# Tuning a nanobody against a MoaD/ThiS family protein

The surface this nanobody covers spans two helical stretches, a short run of strand and the neighbouring loops. It mixes several glutamates with aromatic and aliphatic side chains, and belongs to a MoaD/ThiS family protein from Flavobacteriales.

Target sequence: MKLVVKYFGAIAEYLEMSEEHWELEVSSSMQVREVLESRHPGLKEFTYAVSVNRKLSDVLTDSEENVEIAVLPPFAGG

Starting nanobody: QVQLVESGGGLVQAGGSLRLSCAASGFTSSIRVMHWYRQAPGKEREWVAAISRRGNYKHYADSVKGRFTISRDNAKNTVYLQMNSLKPEDTAVYYCNVLVGLSPTKTTGYWGQGTQVTVSA

Modelled complex:
């Protein structure tokens, strides 16, 4: 599965990155927050919502080849 | 060619302090977020602290908040962990991990070899 992960607001500033490309092996459903926080543990200290293909969702499934994830803090800025 | 060299570990009594350093060298791309992790005997490696490239974001695991301070010196590509009020539960091998940009959209992490911290009662 190929993912495009987009970061916004304070999270994008923290990472100095607005977009990241991932390749993951997904054999069943996965919790997106767990993958994000495994990759970027400092995100545990932010409040944010996750969207998967423009819908608020915390779950990846193996039914899609290309997925867009948005990491959306509630407040813009630093 | 790339190297992460941790130092500053040792044996200390509970309530004491240590300062860890991790010097990064050989990197051709900018080092972004830098981290400290630790692994105690028989436990999984756990995240301890993170600092953004500019130092304007500093984050800590709940177990160390108020006792540990992360900092960095970008001229030396070095991250520090000031550990105060140490407890026996802080005994672990401490690892630095650095996030490096490979391209505008790809990153990778590199790990140091670790430095032992032992806190005696």
């Amino acid at each position: 599965m190929k993912l495009v992960v987009k970061y916004f607001g304070a999270i994008a500033e923290y990472l100095e990155m607005s977009e990241e490309h991932w390749e993951l092996e997904v054999s069943s459903s996965m919790q997106v927050r767990e993958v994000l926080e495994s990759r970027h543990p400092g995100l545990k200290e932010f409040t944010y919502a996750v969207s998967v293909n423009r819908k608020l969702s915390d779950v990846l499934t193996d039914s899609e080849e290309n997925v867009e994830i948005a990491v959306l803090p509630p407040f813009a800025g630093g | 060619q790339v190297q992460l060299v941790e130092s500053g570990g040792g044996l200390v009594q509970a309530g004491g302090s240590l300062r860890l350093s991790c010097a990064a060298s050989g990197f051709t791309s900018s080092i972004r977020v830098m981290h400290w992790y630790r692994q105690a005997p028989g436990k999984e490696r756990e995240w301890v602290a993170a600092i953004s490239r500019r130092g304007n974001y500093k984050h800590y695991a709940d177990s160390v908040k108020g006792r540990f301070t992360i900092s960095r010196d970008n001229a030396k590509n070095t991250v520090y962990l000031q550990m105060n009020s140490l407890k026996p539960e802080d005994t672990a091998v401490y690892y630095c991990n650095v996030l490096v940009g490979l391209s505008p959209t790809k990153t990778t992490g590199y790990w140091g070899q670790g430095t032992q911290v032992t806190v005696s009662a």

Every structure and every change in binding here is computed, not measured. Residues are numbered sequentially along each chain, without an antibody numbering scheme. Each trial makes its substitutions in the baseline, the best design so far, and is compared with it.

## Trial 1: K106R

Q: What happens when arginine replaces lysine in CDR3?

A: K106R has essentially no predicted effect, and the baseline stays. Both side chains only graze target H21, so exchanging one long, positive residue for another changes little.

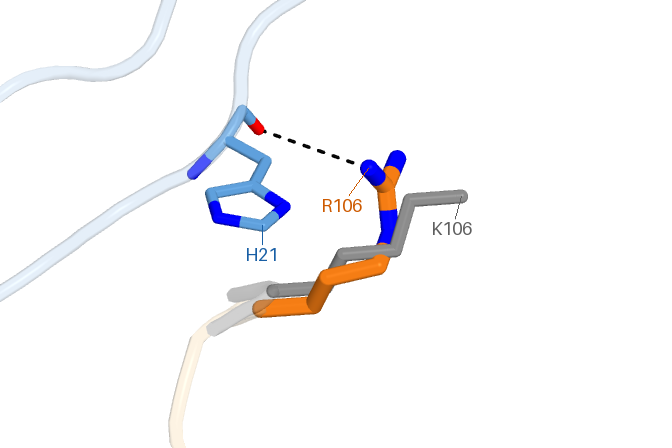
K106R beside target H21, with the old side chain in gray, the new one in orange and target residues in blue. Here and below, any dashes link polar atoms that lie close in one sampled model; the text follows the consensus of the predictions, so the two can differ.

## Trial 2: T105R

Q: How does arginine fare one position earlier?

A: T105R underperforms in silico and is dropped. Binder T105 packs against target E19 and H21, and its backbone hydrogen-bonds to that of H21. The variant cannot be placed with confidence, but a compact side chain plausibly suits this close approach to the strand.

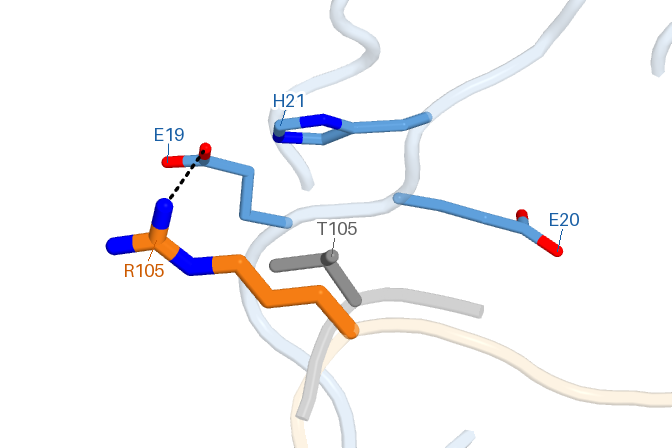
T105R with target E19, E20 and H21.

## Trial 3: R53N and T105E

Q: What about asparagine in CDR2 together with glutamate in CDR3?

A: The predicted effect of R53N with T105E is strongly negative, and neither is kept. In the baseline, binder R53 packs against target E16 and forms a salt bridge with it, which neutral asparagine cannot do. T105E would also bring negative charge near target E19. With no reliable pose, either or both could be responsible.

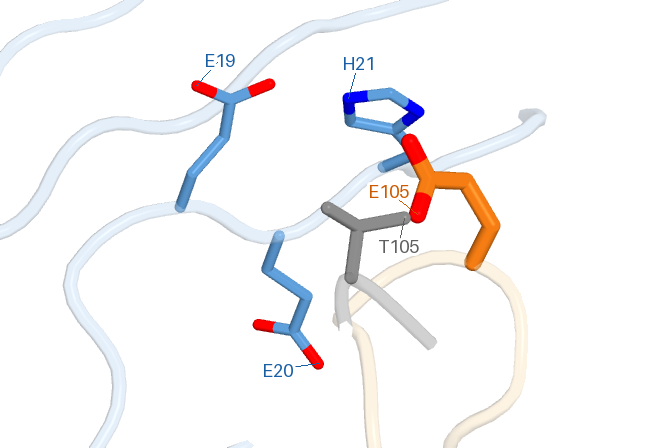
T105E laid onto the baseline pose, with target E19, E20 and H21.

## Trial 4: Y57F

Q: What does removing a hydroxyl group from CDR2 do?

A: Y57F underperforms in silico, so tyrosine stays. Binder Y57 rests against target A10, E13, Y14 and F46 and hydrogen-bonds to E13. Phenylalanine keeps the ring without the hydroxyl, which suggests that the polar tip matters, although the variant's pose is uncertain.

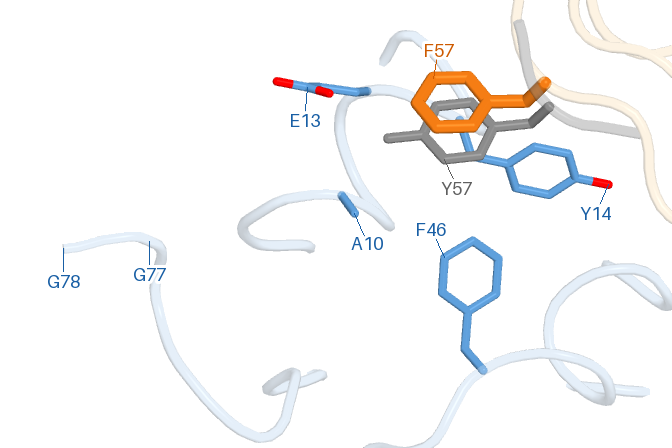
Y57F with target residues including A10, E13, Y14 and F46.

## Trial 5: G101R

Q: How does arginine do in place of a CDR3 glycine?

A: For G101R the predicted effect is negative, and the baseline stands. Binder G101 has no lasting contact with the target, and the variant yields no dependable pose. Despite the target's nearby glutamates, a long, charged side chain may be hard to accommodate in this loop.

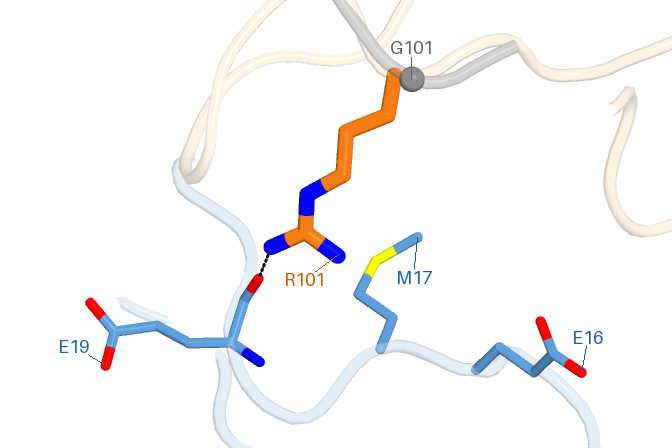
G101R with target E16, M17 and E19.

## Trial 6: G101A

Q: And alanine at the same position?

A: G101A outperforms the baseline in silico and takes its place. Like glycine, the alanine makes no steady target contact. Elsewhere, binder R32 gains a hydrogen bond to the backbone of target E16, while binder W47 stops packing against target G42.

The benefit appears to be indirect. A methyl group may restrict the loop's flexibility without the bulk of arginine, though the contacts do not establish this.

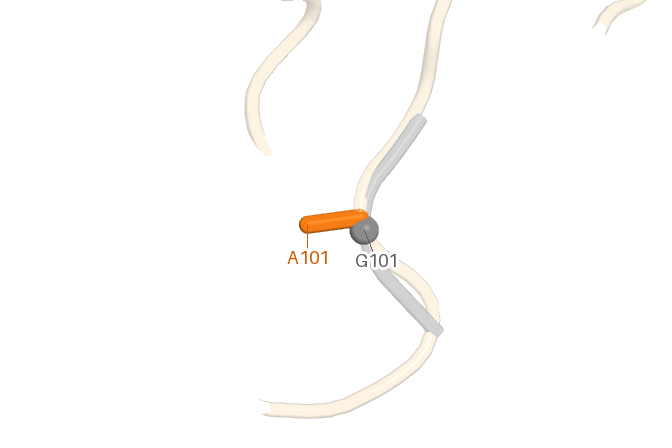
G101A, with no target residue close enough to be drawn.

## Trial 7: P104Y

Q: What follows when tyrosine replaces the CDR3 proline?

A: P104Y underperforms badly in silico and is set aside. Binder P104 only brushes target M17 and E19, too little to explain such a loss, and the variant has no trustworthy pose. Proline may shape the loop for its neighbour T105, or tyrosine may simply be too large.

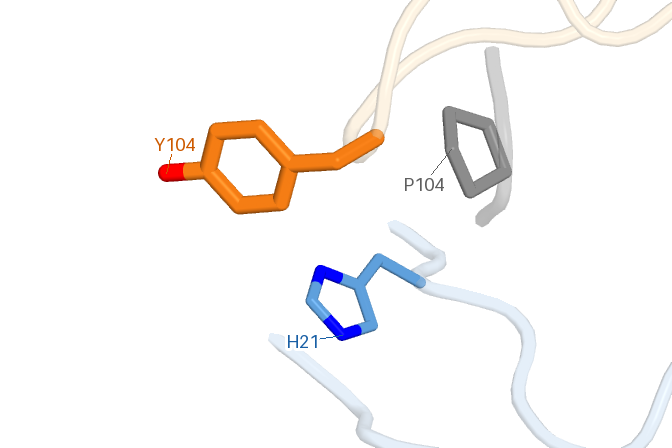
P104Y laid onto the baseline pose, with target H21.

## Trial 8: K106R

Q: What does K106R do with A101 in place?

A: Its predicted effect is again neutral, and lysine stays. Either residue makes only glancing contact with target H21. Binder T107 picks up a backbone hydrogen bond to target R39, without a clear overall gain.

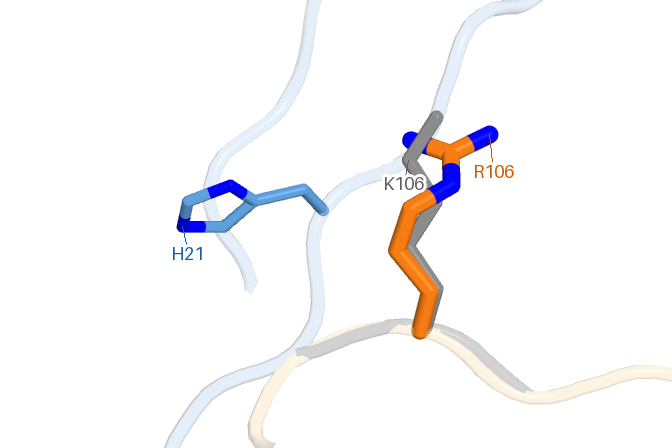
K106R with target H21.

## Trial 9: R53N and L99R

Q: How does R53N fare alongside arginine at position 99 of CDR3?

A: Together, R53N and L99R have a large negative predicted effect and are discarded. Asparagine cannot keep the salt bridge to target E16. Binder L99 packs against target H40, and arginine would put a charge into that contact, near target R39. Both are plausible costs, but the pose is unresolved and the pair cannot be separated.

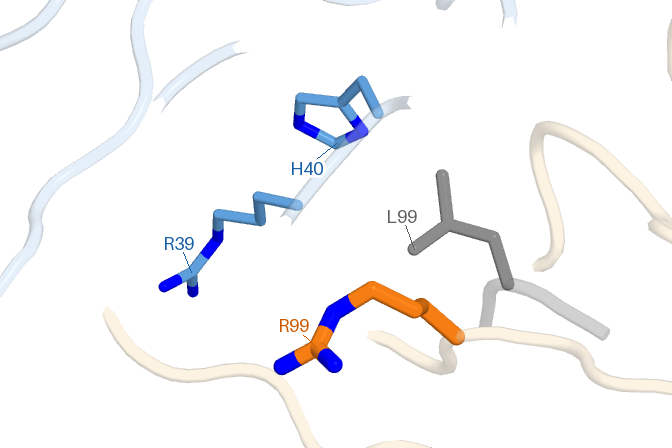
L99R laid onto the baseline pose, with target R39 and H40.

## Trial 10: G55S and G109H

Q: What happens when glycines in CDR2 and CDR3 both gain side chains?

A: The predicted effect of G55S with G109H is positive, and both enter the baseline. Neither glycine has a steady target contact, nor does the new S55. Binder H109, however, hydrogen-bonds to the backbone of target R39.

Elsewhere, binder R32 gains a hydrogen bond to the backbone of target L15, binder W47 packs against target K44, and the backbone of binder T107 bonds to target R39. Histidine's polar ring is an appealing explanation, but this trial cannot divide the credit.

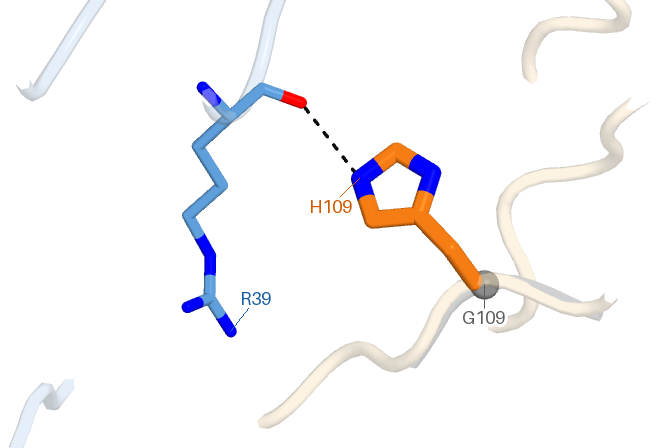
G109H with target R39.

## Trial 11: R53N and Y57G

Q: What do two smaller residues do in CDR2?

A: R53N with Y57G underperforms by a wide margin in silico, so the baseline holds. Binder N53 has a backbone hydrogen bond to target E16 in place of arginine's packing and salt bridge. G57 retains none of tyrosine's contacts.

The surroundings rearrange too. Binder R32 loses its bond to target L15 and its packing on E16, and binder H35 trades packing on target P41 for a hydrogen bond to Y14. New packing, of binder V33 on target L15 and binder Y37 on target P41, does not appear to compensate.

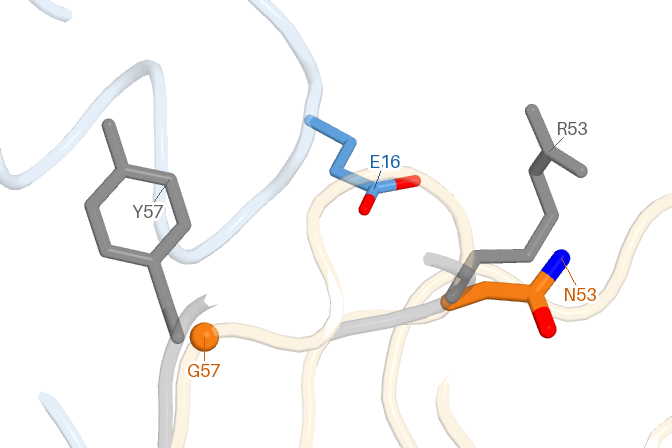
Y57G and R53N with target E16, the old binder laid onto the new pose.

## Trial 12: A50G and T107M

Q: How does glycine in CDR2 combine with methionine in CDR3?

A: A50G with T107M has a negative predicted effect and is not adopted. Binder M107 still packs on target M17 and keeps the backbone bond to R39, but lacks threonine's side-chain hydrogen bonds to target E20 and R39. G50 gives up alanine's light touch on target Y14 and G42.

Binder W47 also leaves target K44, while binder D62 moves away from the like charge of target E45. The missing hydroxyl is a likely cost, though A50G may contribute.

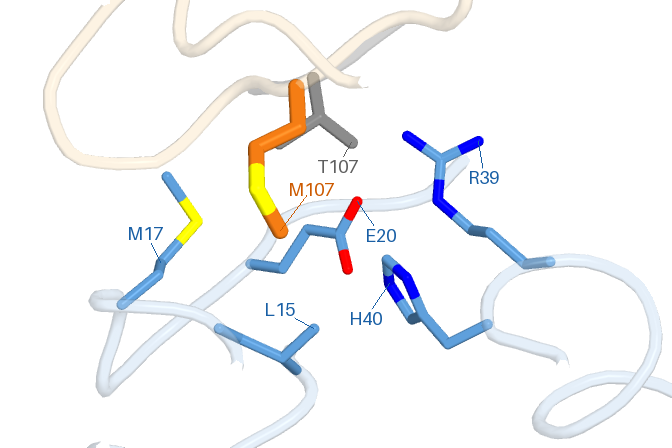
T107M with target L15, M17, E20, R39 and H40.

## Trial 13: Y57L

Q: What does leucine do at position 57?

A: The predicted effect of Y57L is sharply negative, and tyrosine remains. Binder L57 packs only on target Y14, losing A10, F46 and both the packing and the hydrogen bond at E13. Read alongside Y57F, this suggests that the site needs both the ring's reach and its hydroxyl.

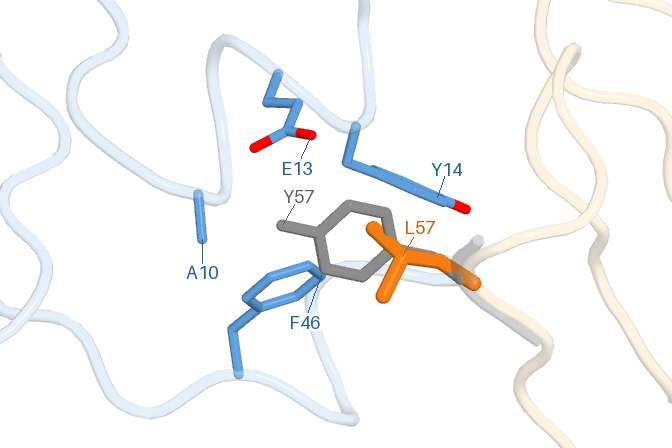
Y57L with target A10, E13, Y14 and F46.

## Trial 14: V33P

Q: How does proline fare in CDR1?

A: V33P underperforms heavily in silico and is rejected. Binder V33 packs against target Y14, and no convincing pose emerges for the variant. Proline constrains the backbone and lacks an amide hydrogen, so it may disturb both this packing and the neighbouring binder R32.

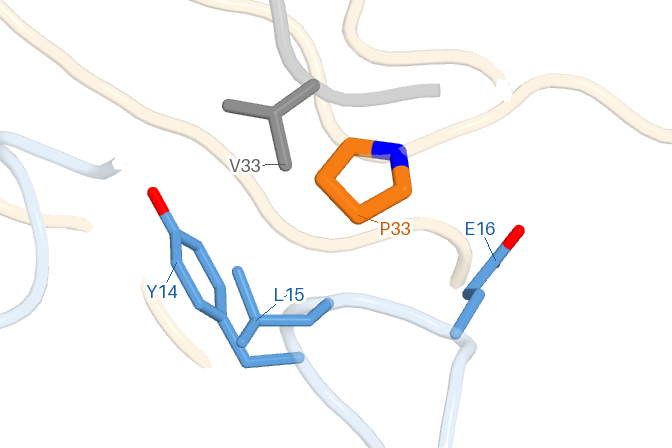
V33P with target Y14, L15 and E16.

## Trial 15: S55G and L102I

Q: What if position 55 returns to glycine while a CDR3 leucine becomes isoleucine?

A: S55G with L102I performs about level with the baseline in silico, so nothing changes. Neither position steadily contacts the target before or after, although binder T105 stops packing on target E19. This points to H109 as the main contributor in trial 10, with L102I leaving some doubt.

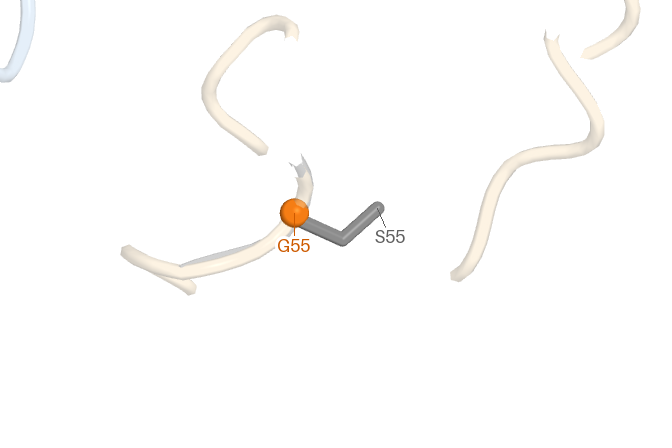
S55G, with no target residue close enough to be drawn.

## Trial 16: R53H

Q: What does histidine do at position 53?

A: R53H underperforms in silico, and arginine stays. Binder H53 still packs against target E16, but a hydrogen bond replaces the salt bridge, and binder R32 loses its bond to the backbone of target L15. Histidine is shorter and mostly uncharged, so arginine's reach and charge probably matter. That also fits the losses in the R53N pairs.

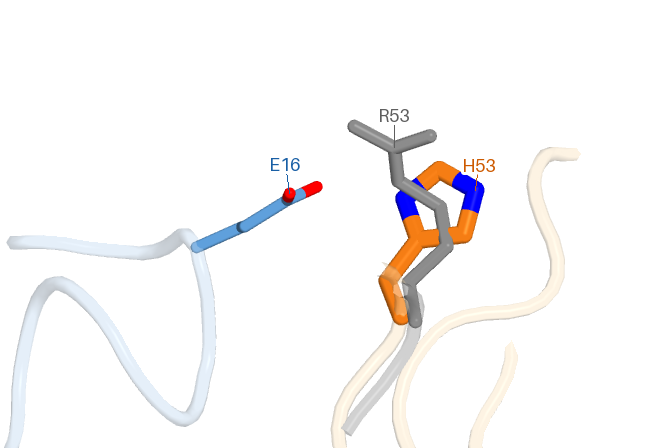
R53H with target E16.

## The resulting design

The best design carries G55S, G101A and G109H. It far outperforms the starting nanobody in silico, and its predicted interface is moderately confident.

Final nanobody: QVQLVESGGGLVQAGGSLRLSCAASGFTSSIRVMHWYRQAPGKEREWVAAISRRSNYKHYADSVKGRFTISRDNAKNTVYLQMNSLKPEDTAVYYCNVLVALSPTKTTHYWGQGTQVTVSA

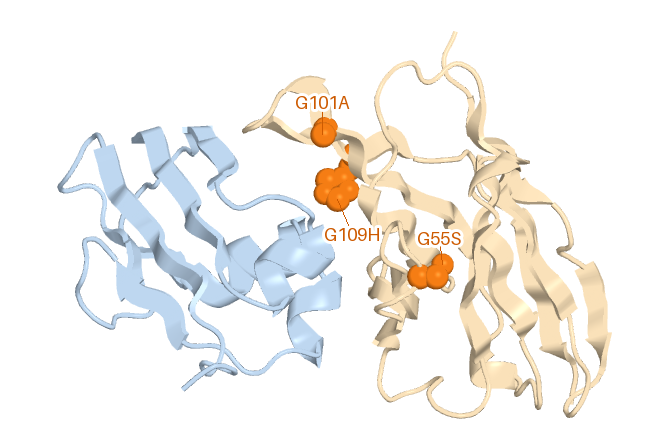
The whole final complex, with the target in pale blue, the binder in pale orange and side chains that differ from the start as orange spheres.

## What this target wants from a binder

The predictions favor tyrosine at binder position 57, lying against target A10, Y14 and F46 and hydrogen-bonding to E13, and arginine at 53 to pair with target E16. Valine at 33 is preferred over proline beside target Y14.

In CDR3, they favor compact threonine at 105 against the target strand, proline at 104 and alanine at 101. With less certainty, since these were changed in pairs, they favor leucine at 99 against target H40, a hydroxyl at 107 for target E20 and R39, and histidine at 109 for the R39 backbone. Position 106 accepts lysine or arginine, and 55 and 102 appear to tolerate small changes.

The predictions argue against trimming Y57, removing the charge at 53, or placing bulky side chains at 101, 104 or 105. Even with so many glutamates on this surface, added positive charge brings no predicted gain at any position tried.